Q: The target is UDP-glucose dehydrogenase from Bacteroidota, possibly a single domain of it.
Target sequence: MNKDKIAVIGLGYVGLPLARLFATKFNVVGFDINQSRIEALSNGIDATLEVEEEVLKSVLKTSQNDENGLICSSNLDDIKDCNYYIITVPTPIDKNNRPDLTPLYKSSETVAKVLKKGDIVIYESTVYPPV
Starting nanobody, numbered straight along its chain: EVQLVESGGGLVQAGGSLRLFCAASGFTIGDYLTAWLRQAPGKRREWVALILRIGLTAYADSVKDRFTISRDNAKNTVSLQMNSLKPEDTAIYFCARRENNGGDLWGQGTQVTVSS

Computed backbone of the complex, before any changes:
Amino acid sequence: MNKDKIAVIGLGYVGLPLARLFATKFNVVGFDINQSRIEALSNGIDATLEVEEEVLKSVLKTSQNDENGLICSSNLDDIKDCNYYIITVPTPIDKNNRPDLTPLYKSSETVAKVLKKGDIVIYESTVYPPV
Amino acid sequence: EVQLVESGGGLVQAGGSLRLFCAASGFTIGDYLTAWLRQAPGKRREWVALILRIGLTAYADSVKDRFTISRDNAKNTVSLQMNSLKPEDTAIYFCARRENNGGDLWGQGTQVTVSS
């Protein structure tokens, strides 16, 4: 059993396939603030069509445990015990042709609420490298 | 002039091995998430393997323990070692630089055919 626990922050069209693939080897929590997205994903439904229902269901868990697999959640308490936080939120172009960093800042604030010494934060958004 | 070029595909008998290469030009491959995806005839494109900027890897269940993704930053390449190949692995294999801001970059693909 792998002892690492991974939070994937942002379950968009890159974040969900990433979380699903890591869930074959790790204990993964997919975190997103969109409650209706979380409800759909927990039932195996990916509206972005990046992950087929059968594939998603193959890694979904029904409860938190130490086994490999994926729990989708909008609850901060579900990610507080993770030791890796992978941020995959978008950095869209705003109406002034500048990157909109609001999702990145908000996700960083969310992670900061639960971050512990020794945890690793990984930014997979290529517009804003980690400090 | 940013591009990815796949190579290493071909015909192989079941149980055999192939190594695919993905060469990046115009950018540093280690600065991005790189993935291998594949598309079999009549099927949707599926994620096969990925490697994060920090070197962590993940695999689809169907290829776990048979395929290994790796990155050579000095050569600016990502590779996929494919062992114990099955006819079900027959597909066009693509490497991709995936970005959340919609700047995905794809290679043209390389054909892998596994005969029984």
């Amino acid at each position: 059993m792998n002892k690492d626990k991974i939070a994937v922050i942002g379950l968009g069209y890159v974040g969900l396939p990433l979380a699903r693939l890591f869930a074959t080897k790790f204990n993964v929590v997919g975190f997103d603030i969109n409650q209706s997205r979380i409800e759909a994903l927990s039932n195996g439904i990916d509206a972005t069509l990046e992950v087929e229902e059968e594939v998603l269901k193959s890694v979904l868990k029904t409860s938190q445990n130490d086994e490999n697999g994926l729990i989708c959640s909008s609850n901060l308490d579900d990610i507080k015990d993770c030791n890796y936080y992978i941020i995959t939120v978008p950095t869209p172009i705003d109406k002034n042709n500048r990157p909109d960093l609001t999702p990145l800042y908000k996700s960083s604030e969310t992670v900061a609420k639960v971050l512990k010494k020794g945890d690793i934060v990984i930014y997979e958004s290529t517009v804003y490298p980690p400090v | 002039e940013v591009q990815l070029v796949e190579s290493g595909g071909g015909l192989v008998q079941a149980g055999g091995s192939l190594r695919l290469f993905c060469a990046a030009s115009g950018f540093t491959i280690g600065d991005y998430l790189t993935a291998w995806l594949r598309q079999a005839p009549g099927k949707r494109r599926e994620w096969v393997a990925l490697i994060l900027r920090i070197g962590l890897t993940a695999y689809a269940d169907s290829v776990k323990d048979r395929f290994t993704i790796s990155r050579d930053n000095a050569k600016n390449t990502v590779s996929l070692q494919m062992n114990s190949l099955k006819p079900e692995d027959t597909a066009i294999y693509f490497c991709a630089r995936r970005e959340n801001n919609g700047g995905d970059l794809w290679g043209q693909g390389t054909q892998v055919t596994v005969s029984s």
Every structure here is a model, and whether a mutation helps or hurts binding is likewise computed, never measured. With the starting design as the first parent, take p.Glu99Ile and p.Asn100Trp together, both in CDR3. Glu99 packs against the target's Thr126; Asn100 lies against Val14, Val89 and Pro90 and hydrogen-bonds to the backbone of Thr88. What happens?

A: The variant shows a predicted loss, and the parent stands. The model cannot place the nanobody reliably, so no new contacts can be read. Tryptophan's bulk in place of a small polar residue may be part of the problem, but the two mutations are not separated.

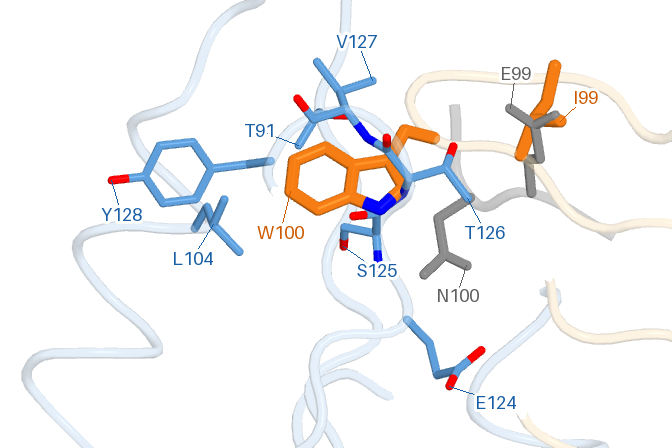
p.Asn100Trp and p.Glu99Ile laid onto the parent's pose, near the target's Thr126 and Tyr128; old side chains are gray, new ones orange, target residues blue. In every panel, a dashed line is a polar contact in that particular model; the text counts only contacts that most of the models share.

Q: Now p.Asn100Thr alone, at that same CDR3 position, with the same old contacts. How does it compare?

A: It brings a predicted gain and becomes the parent. Thr100 packs on the target's Val14, Thr88 and Ser125, and hydrogen-bonds with Thr91 and with the backbone of Thr126. Next door, the nanobody's Asn101 now packs on Ile93 and Thr126, while Leu33 gives up its packing on Glu124. Threonine is small yet still polar, which probably suits this mostly polar stretch.

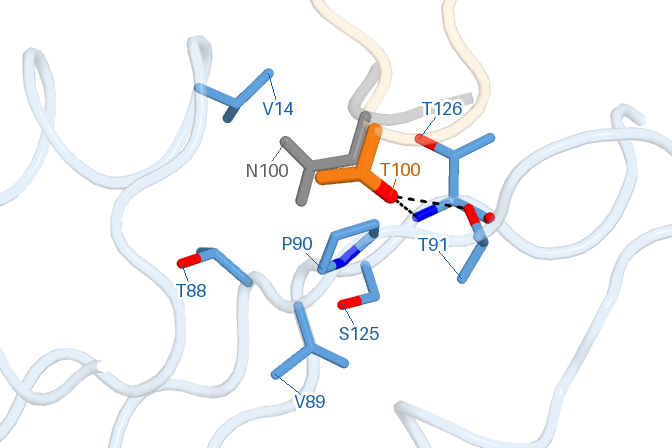
p.Asn100Thr among the target's Thr88, Thr91, Ser125 and Thr126.

Q: Next, p.Tyr32His in CDR1 with p.Ile54Phe in CDR2. Tyr32 packs on the target's Pro130, and Ile54 on Ile122. Does the parent change?

A: No; the predicted loss is large. The modelled complex loses its definition, leaving nothing dependable to say about either new side chain. Phenylalanine may be too big beside Ile122, though histidine arrives with it and could be equally responsible.

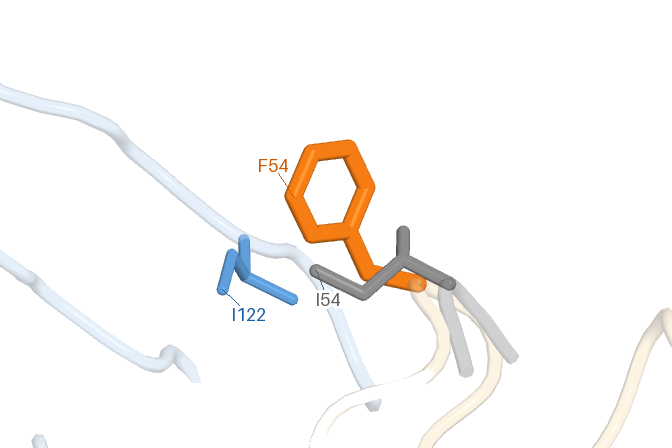
p.Ile54Phe beside the target's Ile122.

Q: What about p.Asp104Ile, a single mutation near the end of CDR3? Asp104 makes only a glancing contact with the target's Tyr13.

A: A large predicted loss follows, and the parent is kept. No trustworthy placement remains to show what Ile104 does. Since nothing else changes, the loss belongs to this mutation: swapping a charged side chain for a greasy one is poorly tolerated, more so than the slight old contact would suggest.

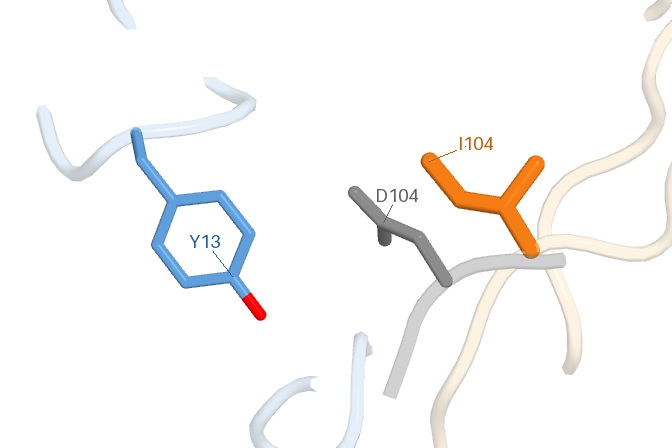
p.Asp104Ile beside the target's Tyr13.

Q: Three mutations now: p.Tyr32Asp and p.Leu33Phe in CDR1, and p.Arg98Glu in CDR3. Tyr32 packs on the target's Pro130, Leu33 grazes Val14, Leu18 and Glu124, and Arg98 forms a salt bridge with Glu50.

A: The variant falls far behind the parent, a large predicted loss, and is dropped. Its binding pose is too uncertain to list contacts. Glu98 would put a negative charge where Arg98 met the target's negative Glu50, a likely contributor, but the three effects cannot be told apart.

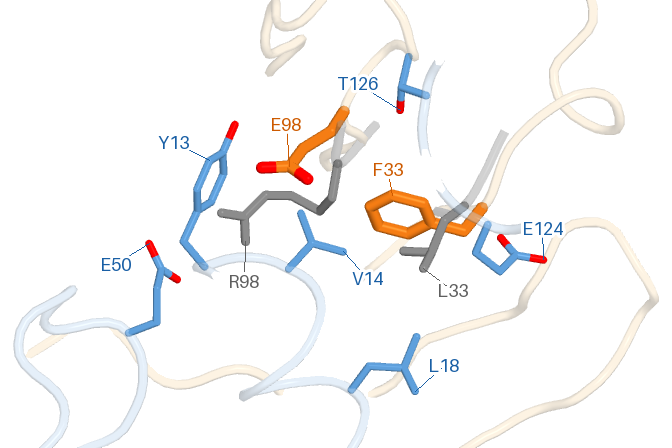
p.Arg98Glu and p.Leu33Phe laid onto the parent's pose, near the target's Glu50, Leu18 and Glu124.

Q: In CDR2, p.Leu50Ile joins p.Ala58Gly. Leu50 packs on the target's Leu18, Leu21 and Phe22; Ala58 packs on Leu21 and Phe22.

A: Together they give a predicted gain, and both are carried forward. Ile50 keeps all three hydrophobic partners, while Gly58 hardly reaches Leu21 and Phe22. The nanobody's Tyr59 adds a backbone-to-backbone hydrogen bond with Leu21. Perhaps the smaller residue at 58 makes room for that approach; which mutation matters more is unknown.

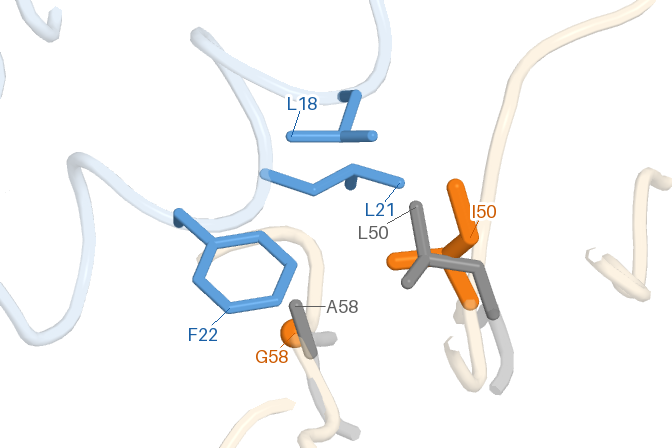
p.Leu50Ile and p.Ala58Gly against the target's Leu18, Leu21 and Phe22.

Q: From that parent, p.Leu33Tyr in CDR1 is combined with p.Leu56Arg and p.Tyr59Gly in CDR2. Leu33 packs on the target's Glu124 and Leu56 on Phe22, while Tyr59 hydrogen-bonds through its backbone to Leu21 and Thr24. What is the result?

A: A large predicted loss, so the parent holds. The model finds no settled arrangement for the three replacements. Arg56 would bring charge to the hydrophobic Phe22, a plausible weakness, though not one proven apart from its companions.

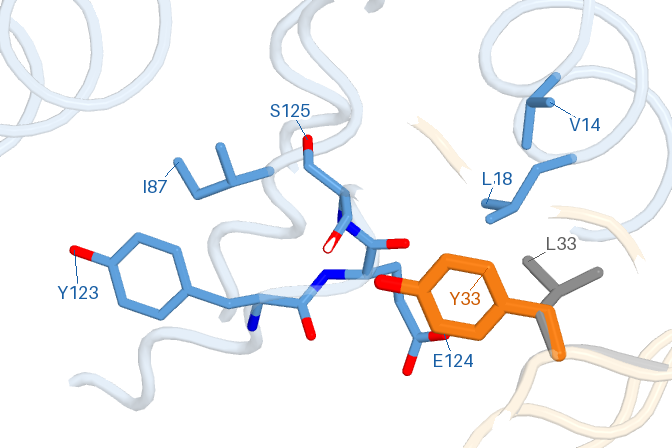
p.Leu33Tyr laid onto the parent's pose, near the target's Val14, Leu18 and Glu124.

Q: Consider p.Thr57Tyr in CDR2 with p.Asp104Glu in CDR3. Thr57 just brushes the target's Phe22, Lys25 and Phe26; Asp104 packs on Tyr13 and hydrogen-bonds to it.

A: The prediction is again a large loss, and neither mutation is kept. The new side chains have no dependable positions. The old contacts do not explain the result: Glu104 keeps the negative charge, and Thr57 had little to lose.

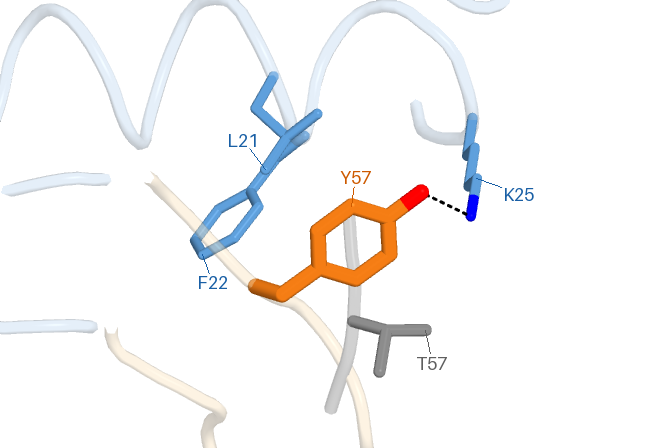
p.Thr57Tyr near the target's Leu21, Phe22 and Lys25.

Q: p.Thr57Tyr returns, this time with p.Leu52Val and p.Tyr59Thr, all in CDR2. Leu52 packs on the target's Leu18, Phe22 and Glu124, Thr57 is as before, and Tyr59 offers backbone hydrogen bonds to Leu21 and Thr24.

A: This trio earns a predicted gain and becomes the parent. Val52 retains Leu52's partners, and Thr59 retains both backbone bonds. Tyr57 packs on Lys25 and hydrogen-bonds to it. Elsewhere, Ile54 reaches Tyr84 and Arg98 reaches Tyr13 and Val14, while Trp47 loses hydrogen bonds to Arg20 and Glu50. Tyr57's larger, polar side chain probably helps it engage Lys25, but the gain belongs to the set.

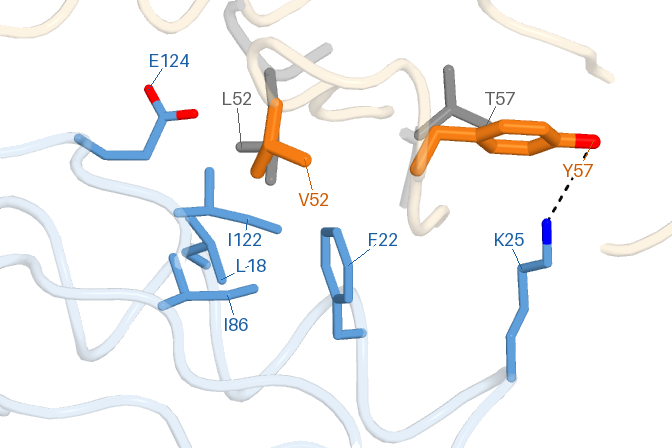
p.Leu52Val and p.Thr57Tyr near the target's Leu18, Phe22 and Lys25.

Q: Suppose p.Ile50Leu and p.Gly58Ala restore the original CDR2 residues while p.Asn101Ala alters CDR3. Ile50 packs on the target's Leu18, Leu21 and Phe22, and Gly58 barely meets Leu21, Phe22 and Lys25. Asn101 packs on Ile93 and Thr126, with a backbone hydrogen bond to Thr91.

A: A predicted loss, so the parent is unchanged. Leu50 holds the same partners and Ala58 packs on Phe22 and Lys25. Ala101 keeps its backbone bond but swaps its packing for Tyr128. The nanobody's Arg53 loses a salt bridge with Glu124, and Tyr57 its hydrogen bond to Lys25. Those lost polar contacts may account for the drop, whichever mutation causes them.

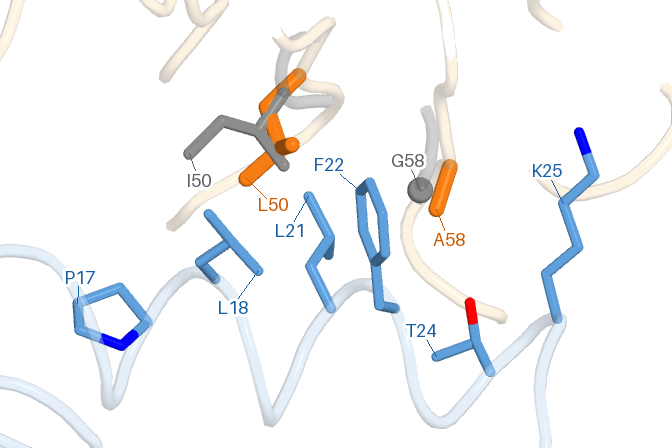
p.Ile50Leu and p.Gly58Ala near the target's Leu21, Phe22 and Lys25.

Q: And p.Ile50Leu with p.Asn101Gly, leaving Gly58 alone? The old contacts at 50 and 101 are those just described.

A: The predicted loss is large. Leu50 again matches Ile50's contacts, but Gly101 keeps only the backbone bond to Thr91. Arg98 also lets go of Tyr13 and Val14. New hydrogen bonds from Arg44, Trp47 and Thr100 to the target do not compensate. Glycine has no side chain to pack with, a likely part of the cost. The parent remains.

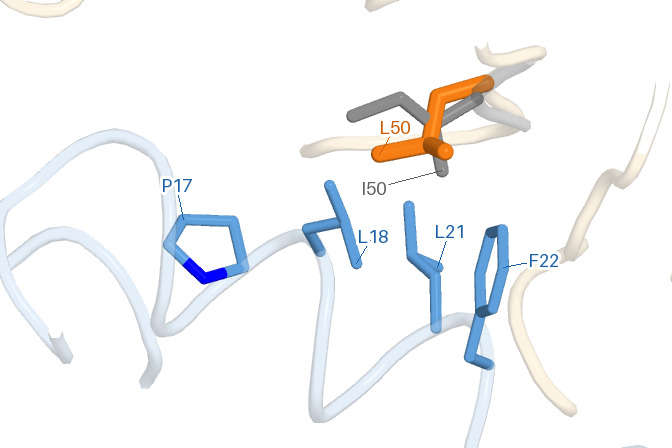
p.Ile50Leu against the target's Leu18, Leu21 and Phe22.

Q: Then p.Ile54Ala and p.Leu56Val in CDR2, again with p.Asn101Gly. Ile54 packs on the target's Tyr84 and Ile122, Leu56 on Phe22 and Tyr84, and Asn101 touches Ile93, Thr126 and Thr91 as before.

A: Another large predicted loss leaves the parent in place. No believable pose emerges from which to read contacts. All three replacements are smaller, so lost packing is a reasonable inference, shared among them.

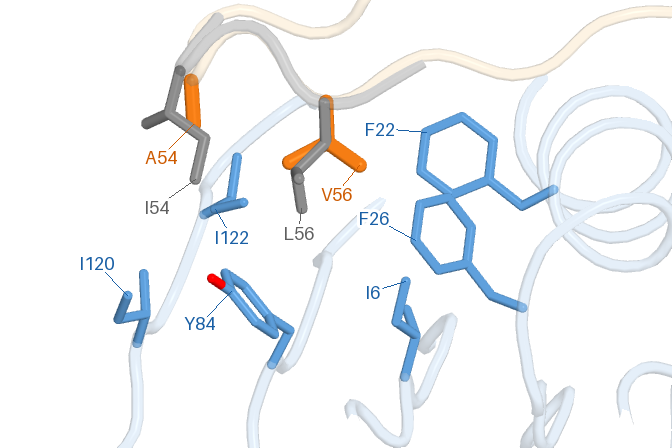
p.Leu56Val and p.Ile54Ala near the target's Phe22, Tyr84 and Ile122.

Q: How about p.Val52Ile in CDR2 with p.Arg97Tyr in CDR3? Val52 packs on the target's Leu18, Phe22 and Glu124; Arg97 has no steady contact with the target.

A: The variant does much worse than the parent, a large predicted loss, and is set aside. Its placement is unresolved. The contacts offer no clear reason: isoleucine is hydrophobic like valine, and Arg97 touched nothing consistently.

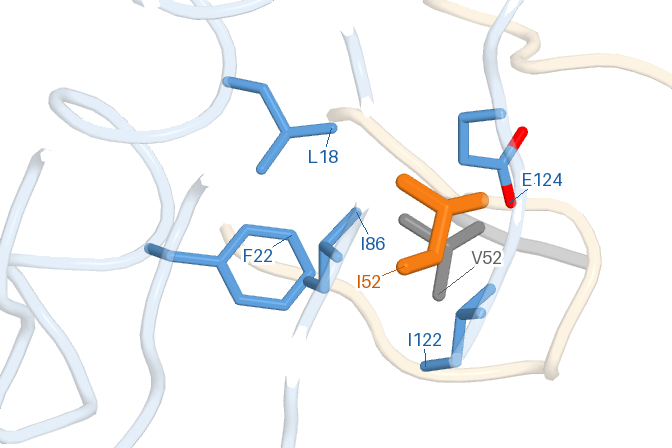
p.Val52Ile laid onto the parent's pose, near the target's Leu18, Phe22 and Glu124.

Q: p.Asp104Glu comes back, now with p.Tyr32Leu in CDR1. Tyr32 barely meets the target's Glu124, while Asp104 packs on Tyr13 and hydrogen-bonds to it.

A: This pair delivers a predicted gain and is the new parent. Leu32 packs on Glu124 and Thr126, and Glu104 preserves both interactions with Tyr13. Leu33 gains packing on Val14 and a backbone hydrogen bond to Glu124; Thr100 adds Pro90. Arg53 loses its salt bridge with Glu124. The extra CDR1 contact probably helps, though the credit is shared.

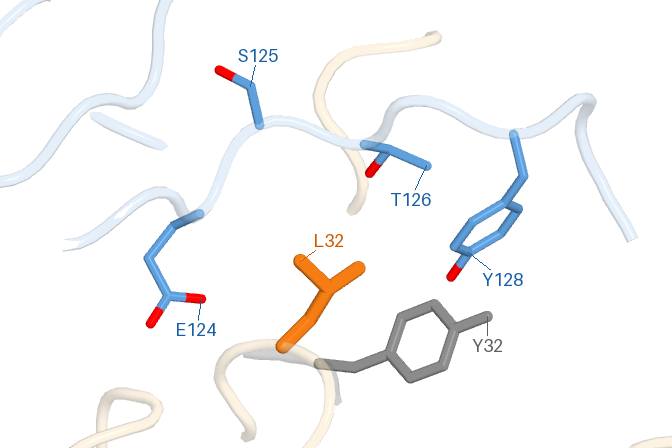
p.Tyr32Leu near the target's Glu124 and Thr126.

Q: Against this parent, try p.Ile54Leu in CDR2 and p.Asn101Asp in CDR3. Ile54 packs on the target's Tyr84 and Ile122; Asn101 packs on Ile93 and Thr126, and its side chain hydrogen-bonds to the backbone of Tyr128.

A: The outcome is a predicted loss, and the parent stays. Leu54 keeps Ile122 but loses Tyr84. Asp101 keeps Ile93 but loses Thr126 and the bond to Tyr128. Leu33 gains Leu18, while Leu32 drops Glu124. Aspartate is close to asparagine in size, so its charge may be what fits badly.

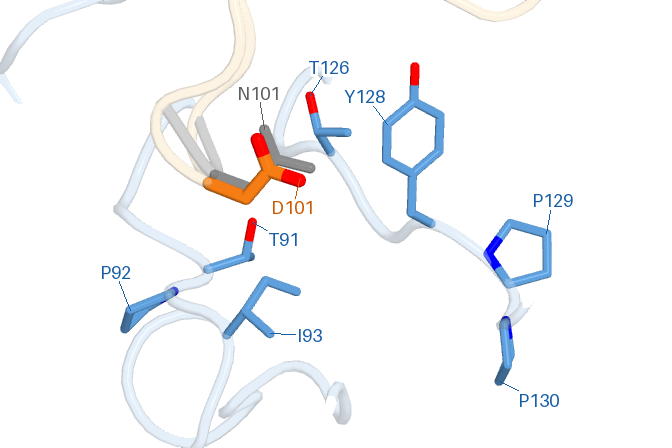
p.Asn101Asp near the target's Ile93, Thr126 and Tyr128.

Q: Next come p.Leu32Phe in CDR1, p.Gly58Leu in CDR2 and p.Asn101Gln in CDR3. Leu32 packs on the target's Glu124 and Thr126, Gly58 only skims Leu21 and Phe22, and Asn101 has the contacts just given.

A: A large predicted loss; the parent is retained. The model is too unsure of the complex to show replacement contacts. Every new side chain is larger, so crowding is possible, but no single position can be blamed.

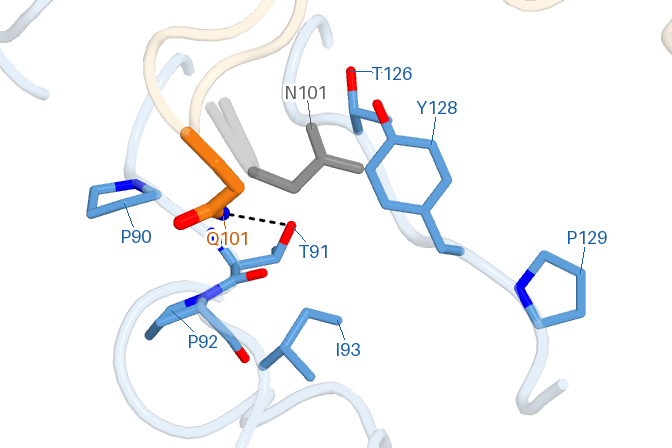
p.Asn101Gln near the target's Ile93, Thr126 and Tyr128.

Q: Does p.Glu104Met, on its own in CDR3, do better? Glu104 packs on the target's Tyr13 and hydrogen-bonds to it.

A: No, it gives a predicted loss, and the parent is kept. Met104 packs on Val14 instead, without the hydrogen bond to Tyr13. Arg98 also loses its contacts with Tyr13, and Leu32 its packing on Glu124, despite new Trp47 hydrogen bonds to Arg20 and Glu50. Methionine cannot replace glutamate's charged, polar interaction, the likeliest reason here.

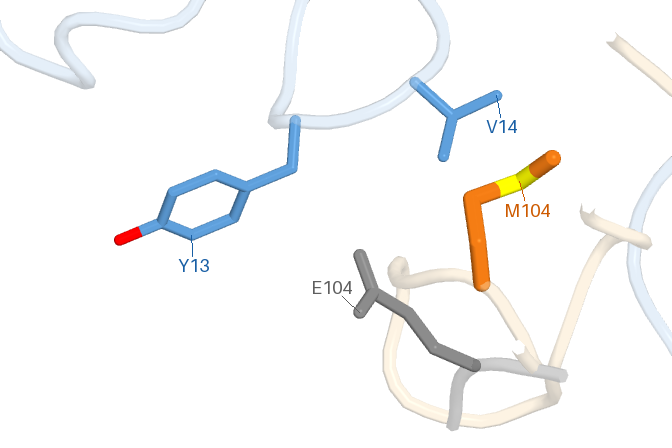
p.Glu104Met near the target's Tyr13 and Val14.

Q: What of p.Leu56Ser, p.Tyr57Arg and p.Thr59Val, all in CDR2? Leu56 packs on the target's Phe22 and Tyr84, Tyr57 hydrogen-bonds to Lys25, and Thr59's backbone hydrogen-bonds to Thr24.

A: The combination suffers a large predicted loss, so the parent survives. No stable picture of the new contacts is available. Arg57 would set positive charge near the positive Lys25, and Ser56 would offer little to Phe22; either could contribute.

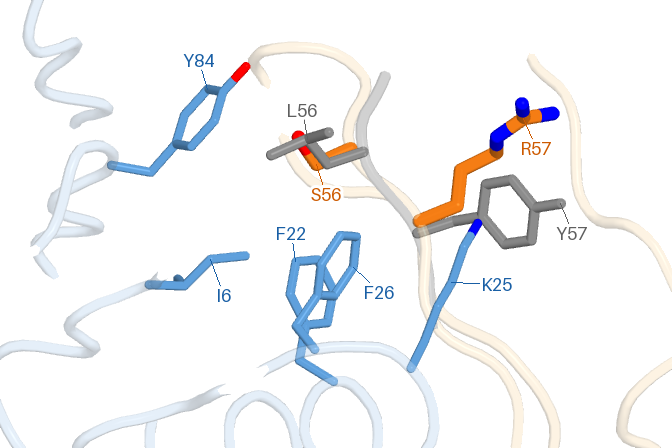
p.Leu56Ser and p.Tyr57Arg laid onto the parent's pose, near the target's Phe22, Lys25 and Tyr84.

Q: Which design is the overall best, and what does this target want from a binder?

A: The best is the parent that came from p.Tyr32Leu with p.Asp104Glu. It also carries p.Leu50Ile, p.Leu52Val, p.Thr57Tyr, p.Ala58Gly, p.Tyr59Thr and p.Asn100Thr, and has a large predicted gain over the start.
Final sequence: EVQLVESGGGLVQAGGSLRLFCAASGFTIGDLLTAWLRQAPGKRREWVAIIVRIGLYGTADSVKDRFTISRDNAKNTVSLQMNSLKPEDTAIYFCARRETNGGELWGQGTQVTVSS

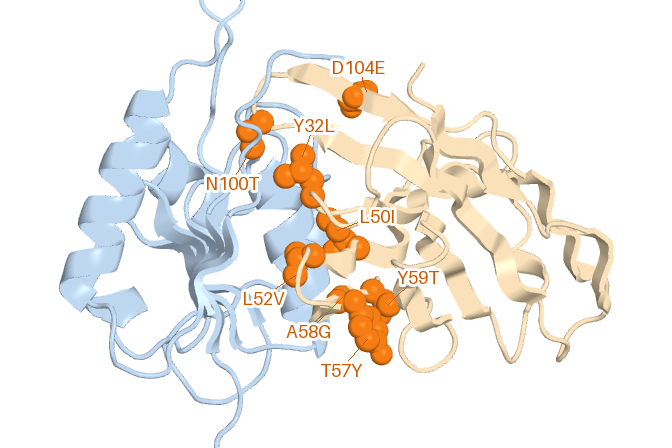
The whole final complex, with the target pale blue, the nanobody pale orange, and side chains that differ from the start as orange spheres.

Q: Which lessons carry over to a new design?

A: The predictions favor a hydrophobic CDR2 face. Ile50, Val52, Ile54 and Leu56 cover the target's Leu18, Phe22, Tyr84 and Ile122, and polar or charged replacements at 56 appear only in losing variants. Size seems to matter too, since Phe, Ala and Leu at 54 all coincide with losses, but always alongside other mutations. Gly58 is best left small, with the same caution. Tyr57 can engage Lys25, yet it appears in both a losing and a winning combination, so its value depends on context.

In CDR3, the clearest evidence favors threonine at 100, where it hydrogen-bonds around Thr91 and Thr126, and an acidic residue at 104, facing Tyr13. Isoleucine and methionine at 104 each lose on their own; whether glutamate beats aspartate is unresolved. Asparagine at 101 looks worth keeping, because Ala, Gly, Asp and Gln all accompany losses. Arg98 pairs with the target's Glu50, so a negative charge there is best avoided. In CDR1, Leu32 and Leu33 are the favored pair beside Glu124, though neither has been tested alone.